# A Nanobody Against a Helical Surface of a LysR Family Regulator

## The site and the starting interface

A helical protein surface poses a mixed chemical problem. Its nonpolar side chains form narrow patches, and charged side chains crowd around them. A binder must cover the greasy patches while giving the neighboring charges partners, or at least not burying them unanswered. The target here, a LysR family transcriptional regulator from *Finegoldia magna*, presents such a surface, and the binder is a nanobody, a single-domain antibody fragment. LysR proteins are bacterial regulators that bind DNA.

Target sequence: MDLEKFRGEQMDISKLESFLVLADCKSFTKTAELRYLSQPAISKHIDSLEQELGVFLFDRNGKTVSLTIQGRHFIKYAESIVKIYQKSQELIRQI

Starting nanobody sequence: QVQLQESGGGLVQPGGSLRLSCAASGDIVKYLNMGWYRQSPGKQRELVATIKSDGTTDHVYSVKGRFTISRENAKNAWYLQMNSLKPEDTGVYYCHAKYLTVINSWGQGTQVTVSS

Modelled complex:
């Protein structure tokens, strides 16, 4: 029975937000500051997304952070998901 | 989430000056696009001025030459210097900070009243 493992690997908005900030600033330190999270928490968010998608989004080759081709393509989808989520909350609260 | 706190509002006579301050939680002002908005009684909140993370500023026409937005990264704050104040400038002034879709935060507002 892998229900709890399946739920623990699910994408969520917080992880997508960490991805978007890291993709923009290319720094785990800056991402942690902007997200009000620890660097290990940011790393866990990225690892979780990569496991769920089955691809690497970042190349952690030495001292620089760079996007893979999959990571560059994922930016627009992550942005759309976060925007739709925020929009839905705004609209529902106004009904 | 970033928390924003405005200060510096008050009552001033026409032609006077005020300096509004906005302090942010965390050492992150250097990354943010930031701005000031105002809301007069019975009207919608309107943009007054912006400062981008790269330092680029912009001001709406009605305040150009009178108001100046600036920031101080070392104090994790930004400011609105308001000179030659007019009764039309009366309202609640809000600071705003934005980073992508991830940060979109507002302060609580500070009252500015320009009256003789």
């Amino acid at each position: 029975m892998d229900l709890e493992k399946f739920r623990g690997e699910q994408m969520d908005i917080s992880k997508l937000e960490s991805f978007l900030v890291l993709a923009d600033c290319k720094s785990f330190t800056k991402t942690a500051e902007l997200r009000y999270l620890s660097q290990p928490a940011i790393s866990k968010h990225i690892d979780s997304l990569e496991q769920e998608l089955g691809v690497f989004l970042f190349d952690r080759n030495g001292k620089t952070v760079s996007l893979t081709i999959q990571g560059r393509h994922f930016i627009k989808y992550a942005e759309s998901i976060v925007k739709i989520y925020q929009k839905s909350q705004e609209l529902i609260r106004q009904i | 989430q970033v928390q924003l706190q405005e200060s510096g509002g008050g009552l001033v006579q026409p032609g006077g000056s005020l300096r509004l301050s906005c302090a942010a939680s965390g050492d992150i002002v250097k990354y943010l696009n930031m701005g000031w908005y105002r809301q007069s009684p019975g009207k919608q909140r309107e943009l007054v001025a912006t400062i981008k993370s790269d330092g680029t500023t912009d001001h709406v026409y009605s305040v150009k030459g009178r108001f100046t937005i600036s920031r101080e990264n070392a104090k994790n704050a930004w400011y609105l210097q308001m000179n030659s104040l007019k009764p039309e400038d009366t309202g609640v002034y809000y600071c705003h900070a934005k980073y992508l879709t991830v940060i979109n935060s507002w302060g609580q507002g500070t009252q500015v009243t320009v009256s003789s």

Residues are numbered sequentially along each chain, not by an antibody scheme. On the target, Leu20, Val21, Leu34 and Val82 supply nonpolar surface, while Glu17, Asp24, Lys30, Glu33, Glu79 and Lys83 supply charge. Tyr36 lies in a loop at one edge. In the starting model, the binder's first loop (CDR1) lay near target residues 30 to 36, and its third loop (CDR3) ran across Glu17 to Asp24 and on to Lys83 and Gln86.

Both the complexes and the verdicts on binding described below were computed from models; none was measured in the laboratory. Each variant was compared with the parent sequence, meaning the best design up to that point.

## The start of CDR1, and Tyr99 of CDR3

The first variant carried tryptophan in place of Gly26, at the start of CDR1. Glycine has no side chain, and here it only grazed the target's Tyr36. Incorporating this substitution was predicted to boost affinity, and the variant became the new parent sequence. Trp26 packed against Tyr36, and its side chain hydrogen-bonded to the backbone of Glu33. Contacts from the binder's Val2 and Ser25 to Tyr36 disappeared, so the gain was not free. A large aromatic side chain that can also hydrogen-bond probably more than repaid that loss.

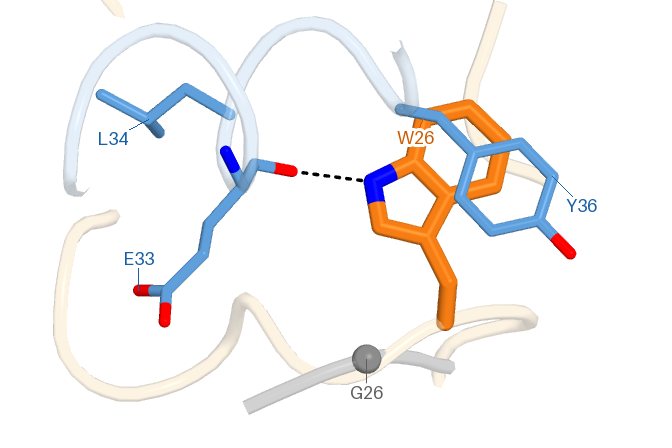
Tryptophan in place of Gly26, with the old side chain in gray, the new one in orange, and target residues Glu33, Leu34 and Tyr36 in blue. In every panel, a dashed line is a polar contact in that particular model; the discussion ignores those that don't recur across predictions.

The next substitution was isoleucine in place of Tyr99, in CDR3. The tyrosine packed on the target's Val21 and Leu34 and hydrogen-bonded to Asp24. For binding, the predicted outcome was a steep decline, and the parent sequence was kept. The model no longer gave a dependable placement of the binder. Isoleucine is nonpolar and cannot offer Asp24 a side-chain hydrogen bond, which may be part of the cause.

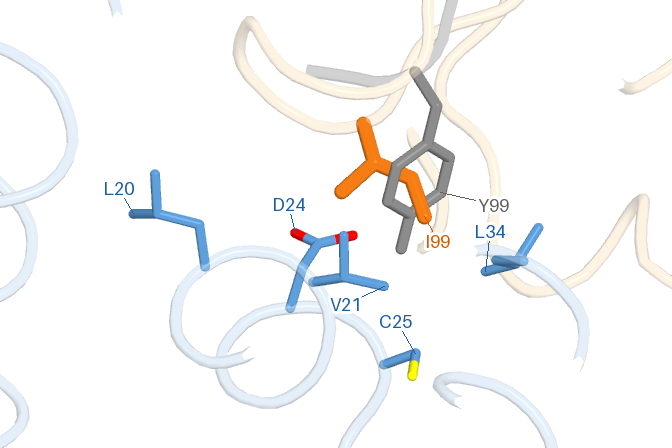
Isoleucine in place of Tyr99, shown near target residues Val21, Asp24 and Leu34.

Asparagine then stood in place of Asp27, in CDR1, removing a negative charge from a side chain that had no steady contact with the target. The substitution was predicted to have a neutral influence on binding, and it was not carried forward. Asn27 made no steady contact either, although the neighboring Ile28 now packed on the target's Leu34. A side chain that touches nothing before or after the change would be expected to matter little.

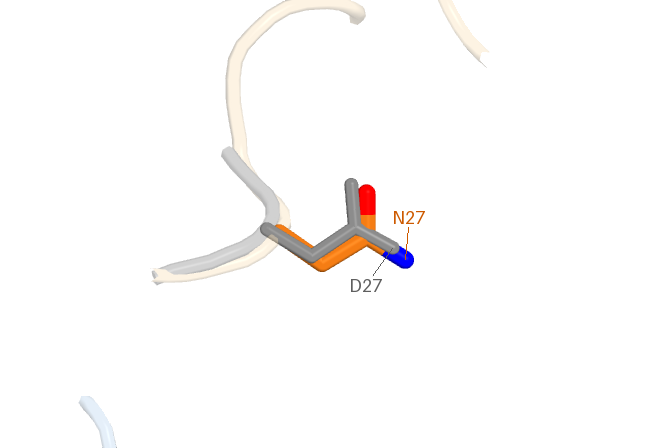
Asparagine in place of Asp27, where no target residue is close enough to be drawn.

One position along, leucine was placed in place of Ile28, whose side chain made only slight contact with the target's Glu33 and Leu34. The predicted direction for binding was sharply downward, and the parent sequence stood. No reliable pose emerged for the variant. The two residues are equally nonpolar and equal in size, differing only in where the side chain branches, so the contacts do not explain so large an effect.

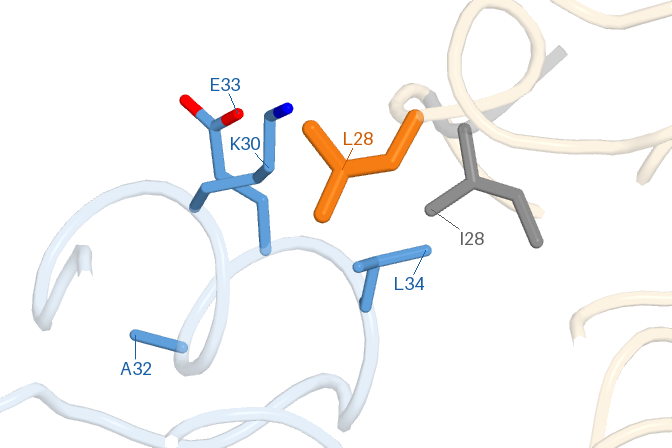
Leucine in place of Ile28, laid onto the earlier design's pose, near target residues Glu33 and Leu34.

## CDR3 across the helices

Attention now passes to the far end of the binder's footprint. Isoleucine was substituted for Thr101, whose side chain packed on the target's Lys83 while its backbone hydrogen-bonded to Gln86. Incorporating it was predicted to boost affinity, and the variant became the parent sequence. Ile101 kept the backbone hydrogen bond and packed on Leu20, Glu79, Val82 and Lys83; Ile28 also now packed on Leu34. The likely reason is that a larger, wholly nonpolar side chain suits the surface offered by Leu20 and Val82.

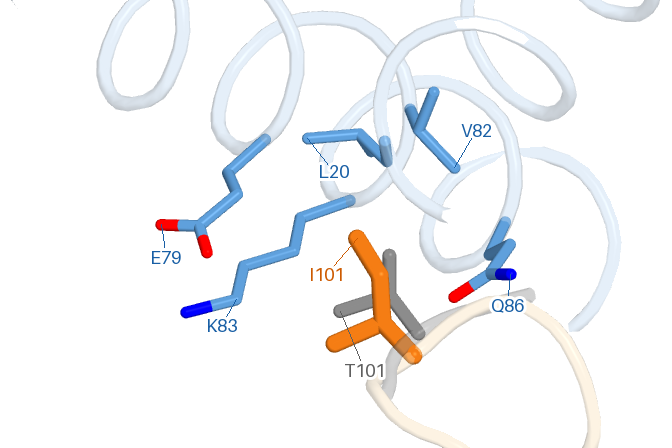
Isoleucine in place of Thr101, near target residues Leu20, Glu79, Val82, Lys83 and Gln86.

The same position next received proline in place of Ile101, putting those four packing contacts and the backbone hydrogen bond to Gln86 to the test. The computed outcome was a decline, and the parent sequence was retained. Pro101 kept the hydrogen bond but packed only on Val82 and Lys83. Proline is nonpolar but smaller, and the lost coverage of Leu20 and Glu79 probably accounts for at least part of the result.

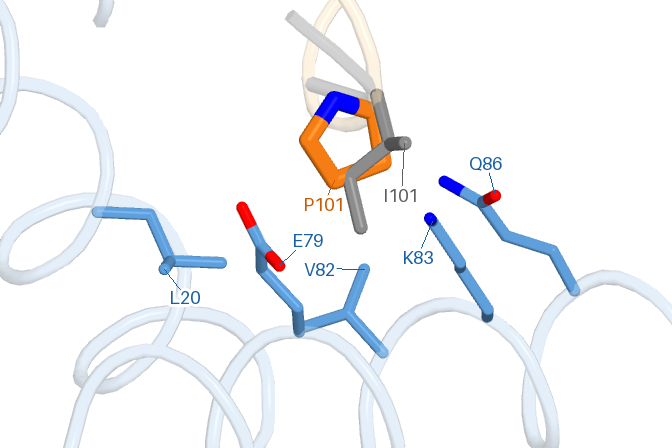
Proline in place of Ile101, near target residues Leu20, Glu79, Val82, Lys83 and Gln86.

A second variant at Tyr99 introduced tryptophan, in place of the side chain that packed on Val21 and Leu34 and hydrogen-bonded to Asp24. This substitution within the binding region was predicted to disfavor binding strongly, and it was not adopted. The model could not place the binder with confidence. Tryptophan is aromatic and has a polar group of its own, but it is bulkier than tyrosine and lacks the hydroxyl; either difference might matter.

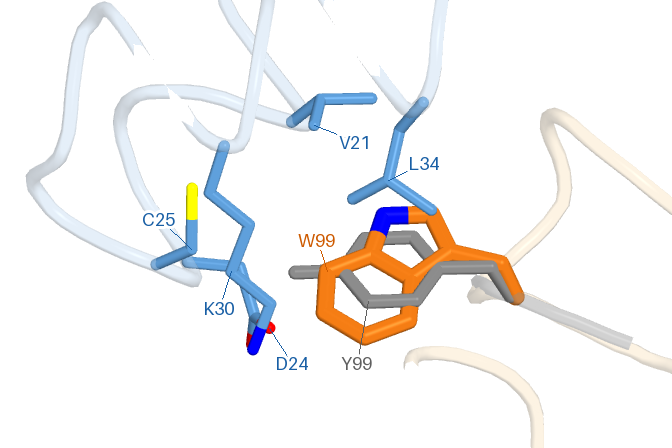
Tryptophan in place of Tyr99, near target residues Val21, Asp24 and Leu34.

Tyrosine was then introduced in place of Val102, a small nonpolar residue that packed on the target's Glu17, Leu20 and Val21. Predicted binding moved steeply downward, and the parent sequence remained. Again there was no trustworthy pose. Tyrosine is much larger than valine and carries a polar hydroxyl, so the likeliest difficulty is fitting it where a compact side chain had sat.

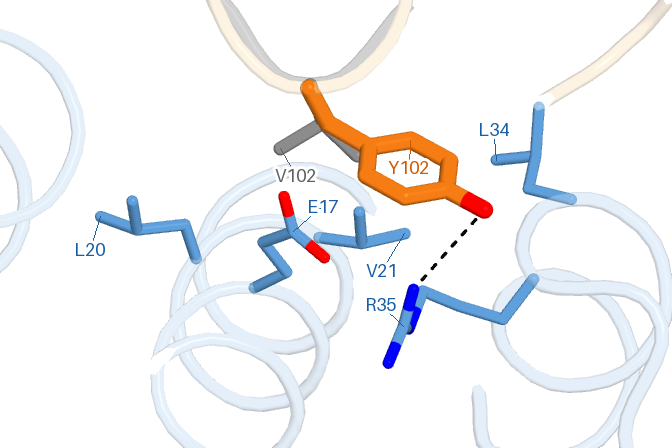
Tyrosine in place of Val102, near target residues Glu17, Leu20 and Val21.

At the neighboring position, isoleucine took the place of Leu100, which packed only on the target's Asp24. For binding, the predicted outcome was an improvement, and this variant became the parent sequence. Ile100 packed on Leu20 and Val21 as well as Asp24. Since the two side chains match in size and polarity, the difference in branching is the probable source of the better coverage.

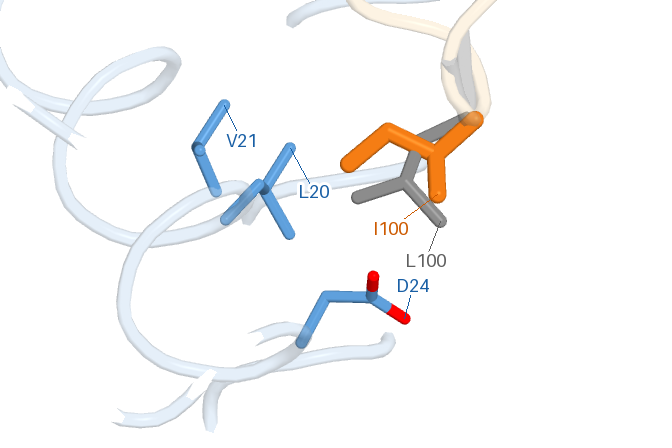
Isoleucine in place of Leu100, near target residues Leu20, Val21 and Asp24.

Asparagine in place of Tyr99 came next. In the current parent sequence the tyrosine packed on Val21, Asp24 and Leu34 and kept its hydrogen bond to Asp24. Incorporating asparagine was predicted to reduce affinity greatly, and the parent sequence was unchanged. The predicted interface lost its definition. Asparagine can still hydrogen-bond, but it is small and has no aromatic ring to cover the nonpolar neighbors, a plausible reason for the loss.

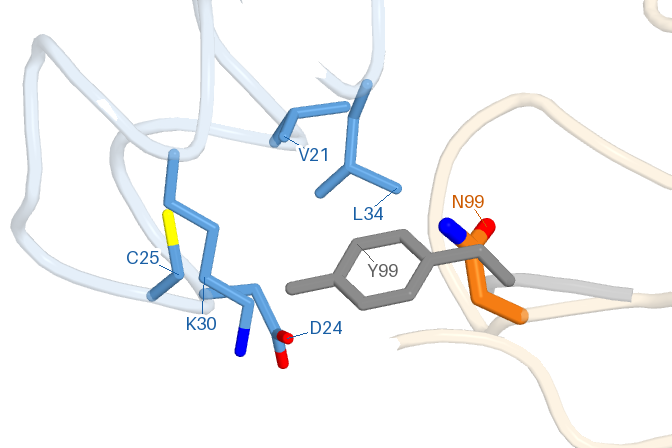
Asparagine in place of Tyr99, laid onto the earlier design's pose, near target residues Val21, Asp24 and Leu34.

Tyrosine in place of Ile101 replaced a side chain that packed on Leu20, Glu79, Val82 and Lys83, next to the backbone hydrogen bond to Gln86. The substitution was predicted to disfavor binding by a wide margin, and it was set aside. The hydrogen bond survived, but Tyr101 packed only on Glu79 and Lys83. A larger, more polar side chain seems to have exchanged nonpolar contacts for charged neighbors.

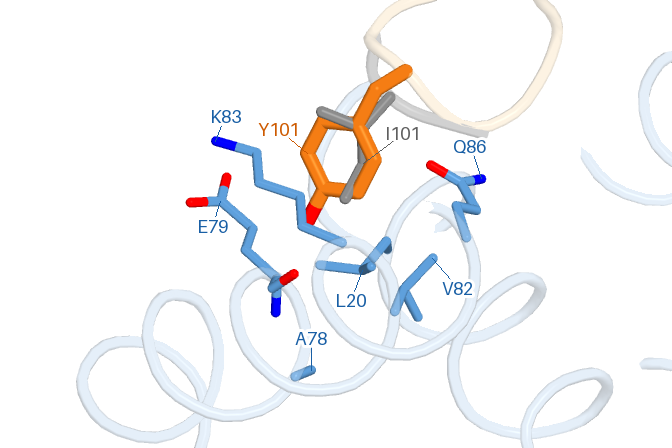
Tyrosine in place of Ile101, near target residues Leu20, Glu79, Val82, Lys83 and Gln86.

## Tyr31 and Ile28 in CDR1

Back in CDR1, aspartate was substituted for Tyr31, which packed on the target's Lys30, Glu33 and Leu34 and hydrogen-bonded to Glu33. The predicted direction for binding was downward, and the parent sequence was kept. Asp31 formed a salt bridge with the target's Lys30 and still packed on Lys30 and Leu34, while the binder's own Lys30 gained a salt bridge with Glu33. But Asp31 also sat close to Glu33, and this like-charge repulsion, with the loss of the aromatic ring, probably outweighed the new attractions.

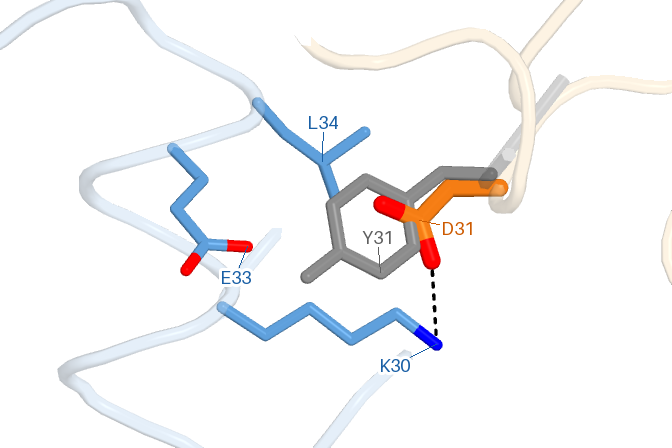
Aspartate in place of Tyr31, near target residues Lys30, Glu33 and Leu34.

Proline in place of Tyr31 removed the same packing and the same hydrogen bond to Glu33. The computed outcome for binding was a severe decline, and the parent sequence stood. No well-defined pose was obtained. Proline offers neither an aromatic ring nor a side-chain hydrogen bond, so it could not replace what tyrosine had supplied.

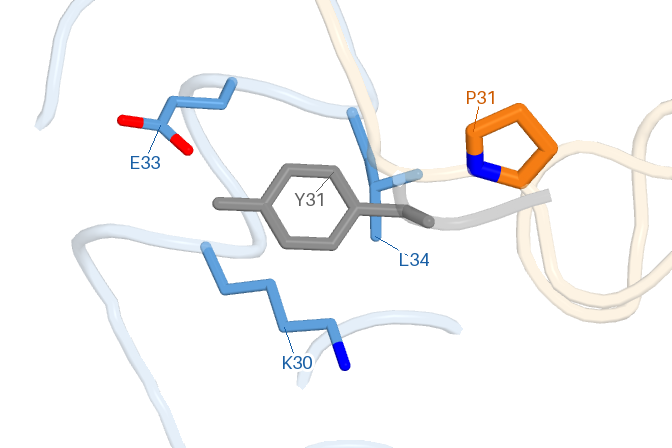
Proline in place of Tyr31, laid onto the earlier design's pose, near target residues Lys30, Glu33 and Leu34.

Arginine in place of Tyr31 brought a positive charge to the spot where the tyrosine had met Lys30, Glu33 and Leu34. Its incorporation was predicted to reduce affinity, and it was not carried forward. Arg31 made a salt bridge with Glu33 and packed on Lys30 and Leu34, and Ile28 now packed on Glu33. Yet the arginine also lay near the target's Lys30, another positive charge. That repulsion is a likely cost that the salt bridge did not cover.

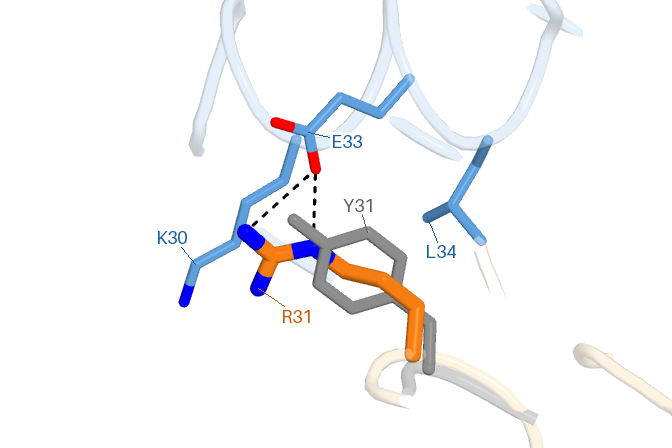
Arginine in place of Tyr31, near target residues Lys30, Glu33 and Leu34.

Methionine in place of Ile28 exchanged one nonpolar side chain for another where the isoleucine packed on the target's Leu34. This was predicted to disfavor binding, and the parent sequence was retained. Met28 packed on Leu34 just as Ile28 had, so the listed contacts do not account for the decline.

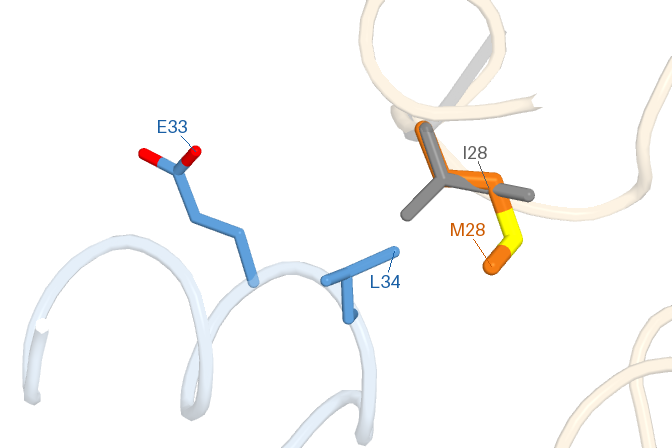
Methionine in place of Ile28, near target residues Glu33 and Leu34.

## Positions 100 and 101 of CDR3

Asparagine in place of Ile100 put a polar side chain where the isoleucine had packed on Leu20, Val21 and Asp24. For binding, the prediction was a decline, and the substitution was not kept. Asn100 made only glancing contact with Leu20, Asp24 and Glu79. A polar side chain is poorly matched to the nonpolar surface of Leu20 and Val21, which probably explains the thinner interface.

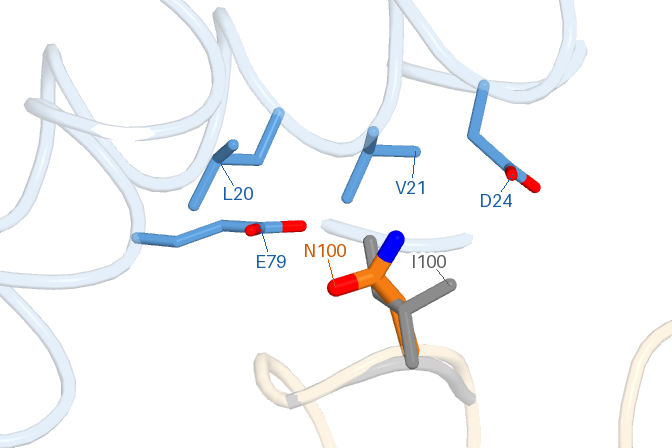
Asparagine in place of Ile100, near target residues Leu20, Val21, Asp24 and Glu79.

Methionine was also tried in place of Ile101, which packed on Leu20, Glu79, Val82 and Lys83 beside the backbone hydrogen bond to Gln86. The substitution was predicted not to alter affinity, and the parent sequence was left as it was. Met101 reproduced every one of those contacts. It is nonpolar and of similar size, so an even result is reasonable.

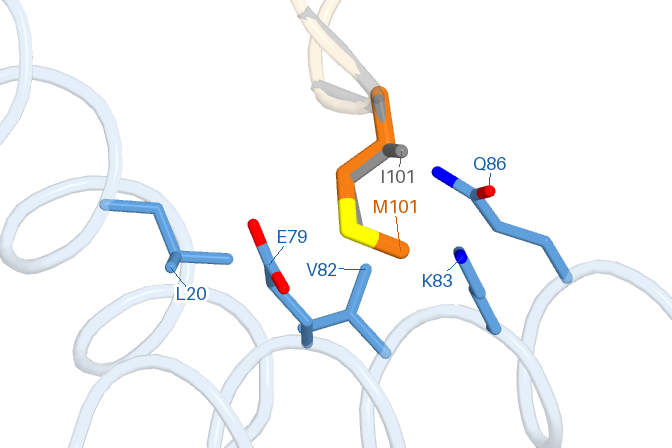
Methionine in place of Ile101, near target residues Leu20, Glu79, Val82, Lys83 and Gln86.

## The final design and what the target wants

The best design overall was the parent sequence standing at the end, with tryptophan at position 26, isoleucine at 100 and isoleucine at 101. Its predicted binding was far better than that of the starting nanobody, though confidence in the modeled interface is only moderate.

Final nanobody sequence: QVQLQESGGGLVQPGGSLRLSCAASWDIVKYLNMGWYRQSPGKQRELVATIKSDGTTDHVYSVKGRFTISRENAKNAWYLQMNSLKPEDTGVYYCHAKYIIVINSWGQGTQVTVSS

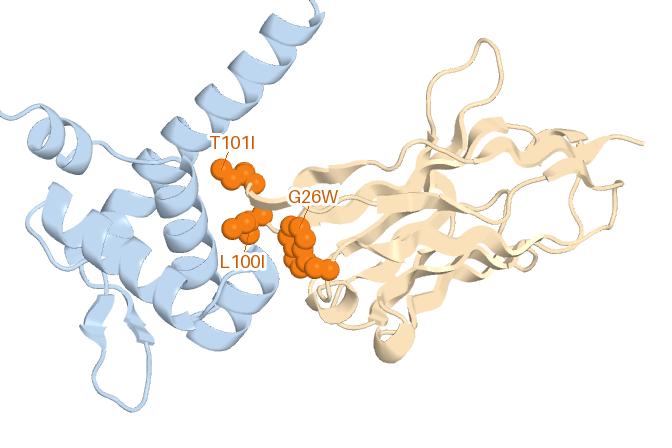
The whole final complex, with the target in pale blue, the binder in pale orange, and the side chains that differ from the start (Trp26, Ile100 and Ile101) as orange spheres.

The predictions favor a binder that treats this surface as a nonpolar patch with charged edges. Over Leu20, Val21 and Val82, CDR3 should present nonpolar side chains of moderate size. Isoleucine was favored over leucine and asparagine at position 100. At position 101, isoleucine and methionine were predicted to be equivalent, while threonine, proline and tyrosine all fared worse. Valine at 102 suits the area near Glu17, Leu20 and Val21, and the one larger replacement tried there, tyrosine, was strongly disfavored.

Tyrosine is the side chain to keep at 99 and 31. At 99 it joins nonpolar packing on Val21 and Leu34 to a hydrogen bond with Asp24, and isoleucine, tryptophan and asparagine each failed to replace it in the models. At 31 it sits between Lys30 and Glu33, where a charge of either sign attracts one neighbor and repels the other, so an uncharged aromatic residue that can hydrogen-bond is the expected choice. At 26, tryptophan gives the edge near Glu33 and Tyr36 an aromatic partner, although only glycine was available for comparison.

Ile28 is best left alone: leucine and methionine were both predicted to be worse, for reasons the contacts do not reveal. Position 27, which makes no steady contact, appears tolerant of the one change tried. What the predictions advise against is polar or oversized side chains over the nonpolar patch, single charges between Lys30 and Glu33, and any exchange at Tyr99 that gives up either its ring or its hydroxyl.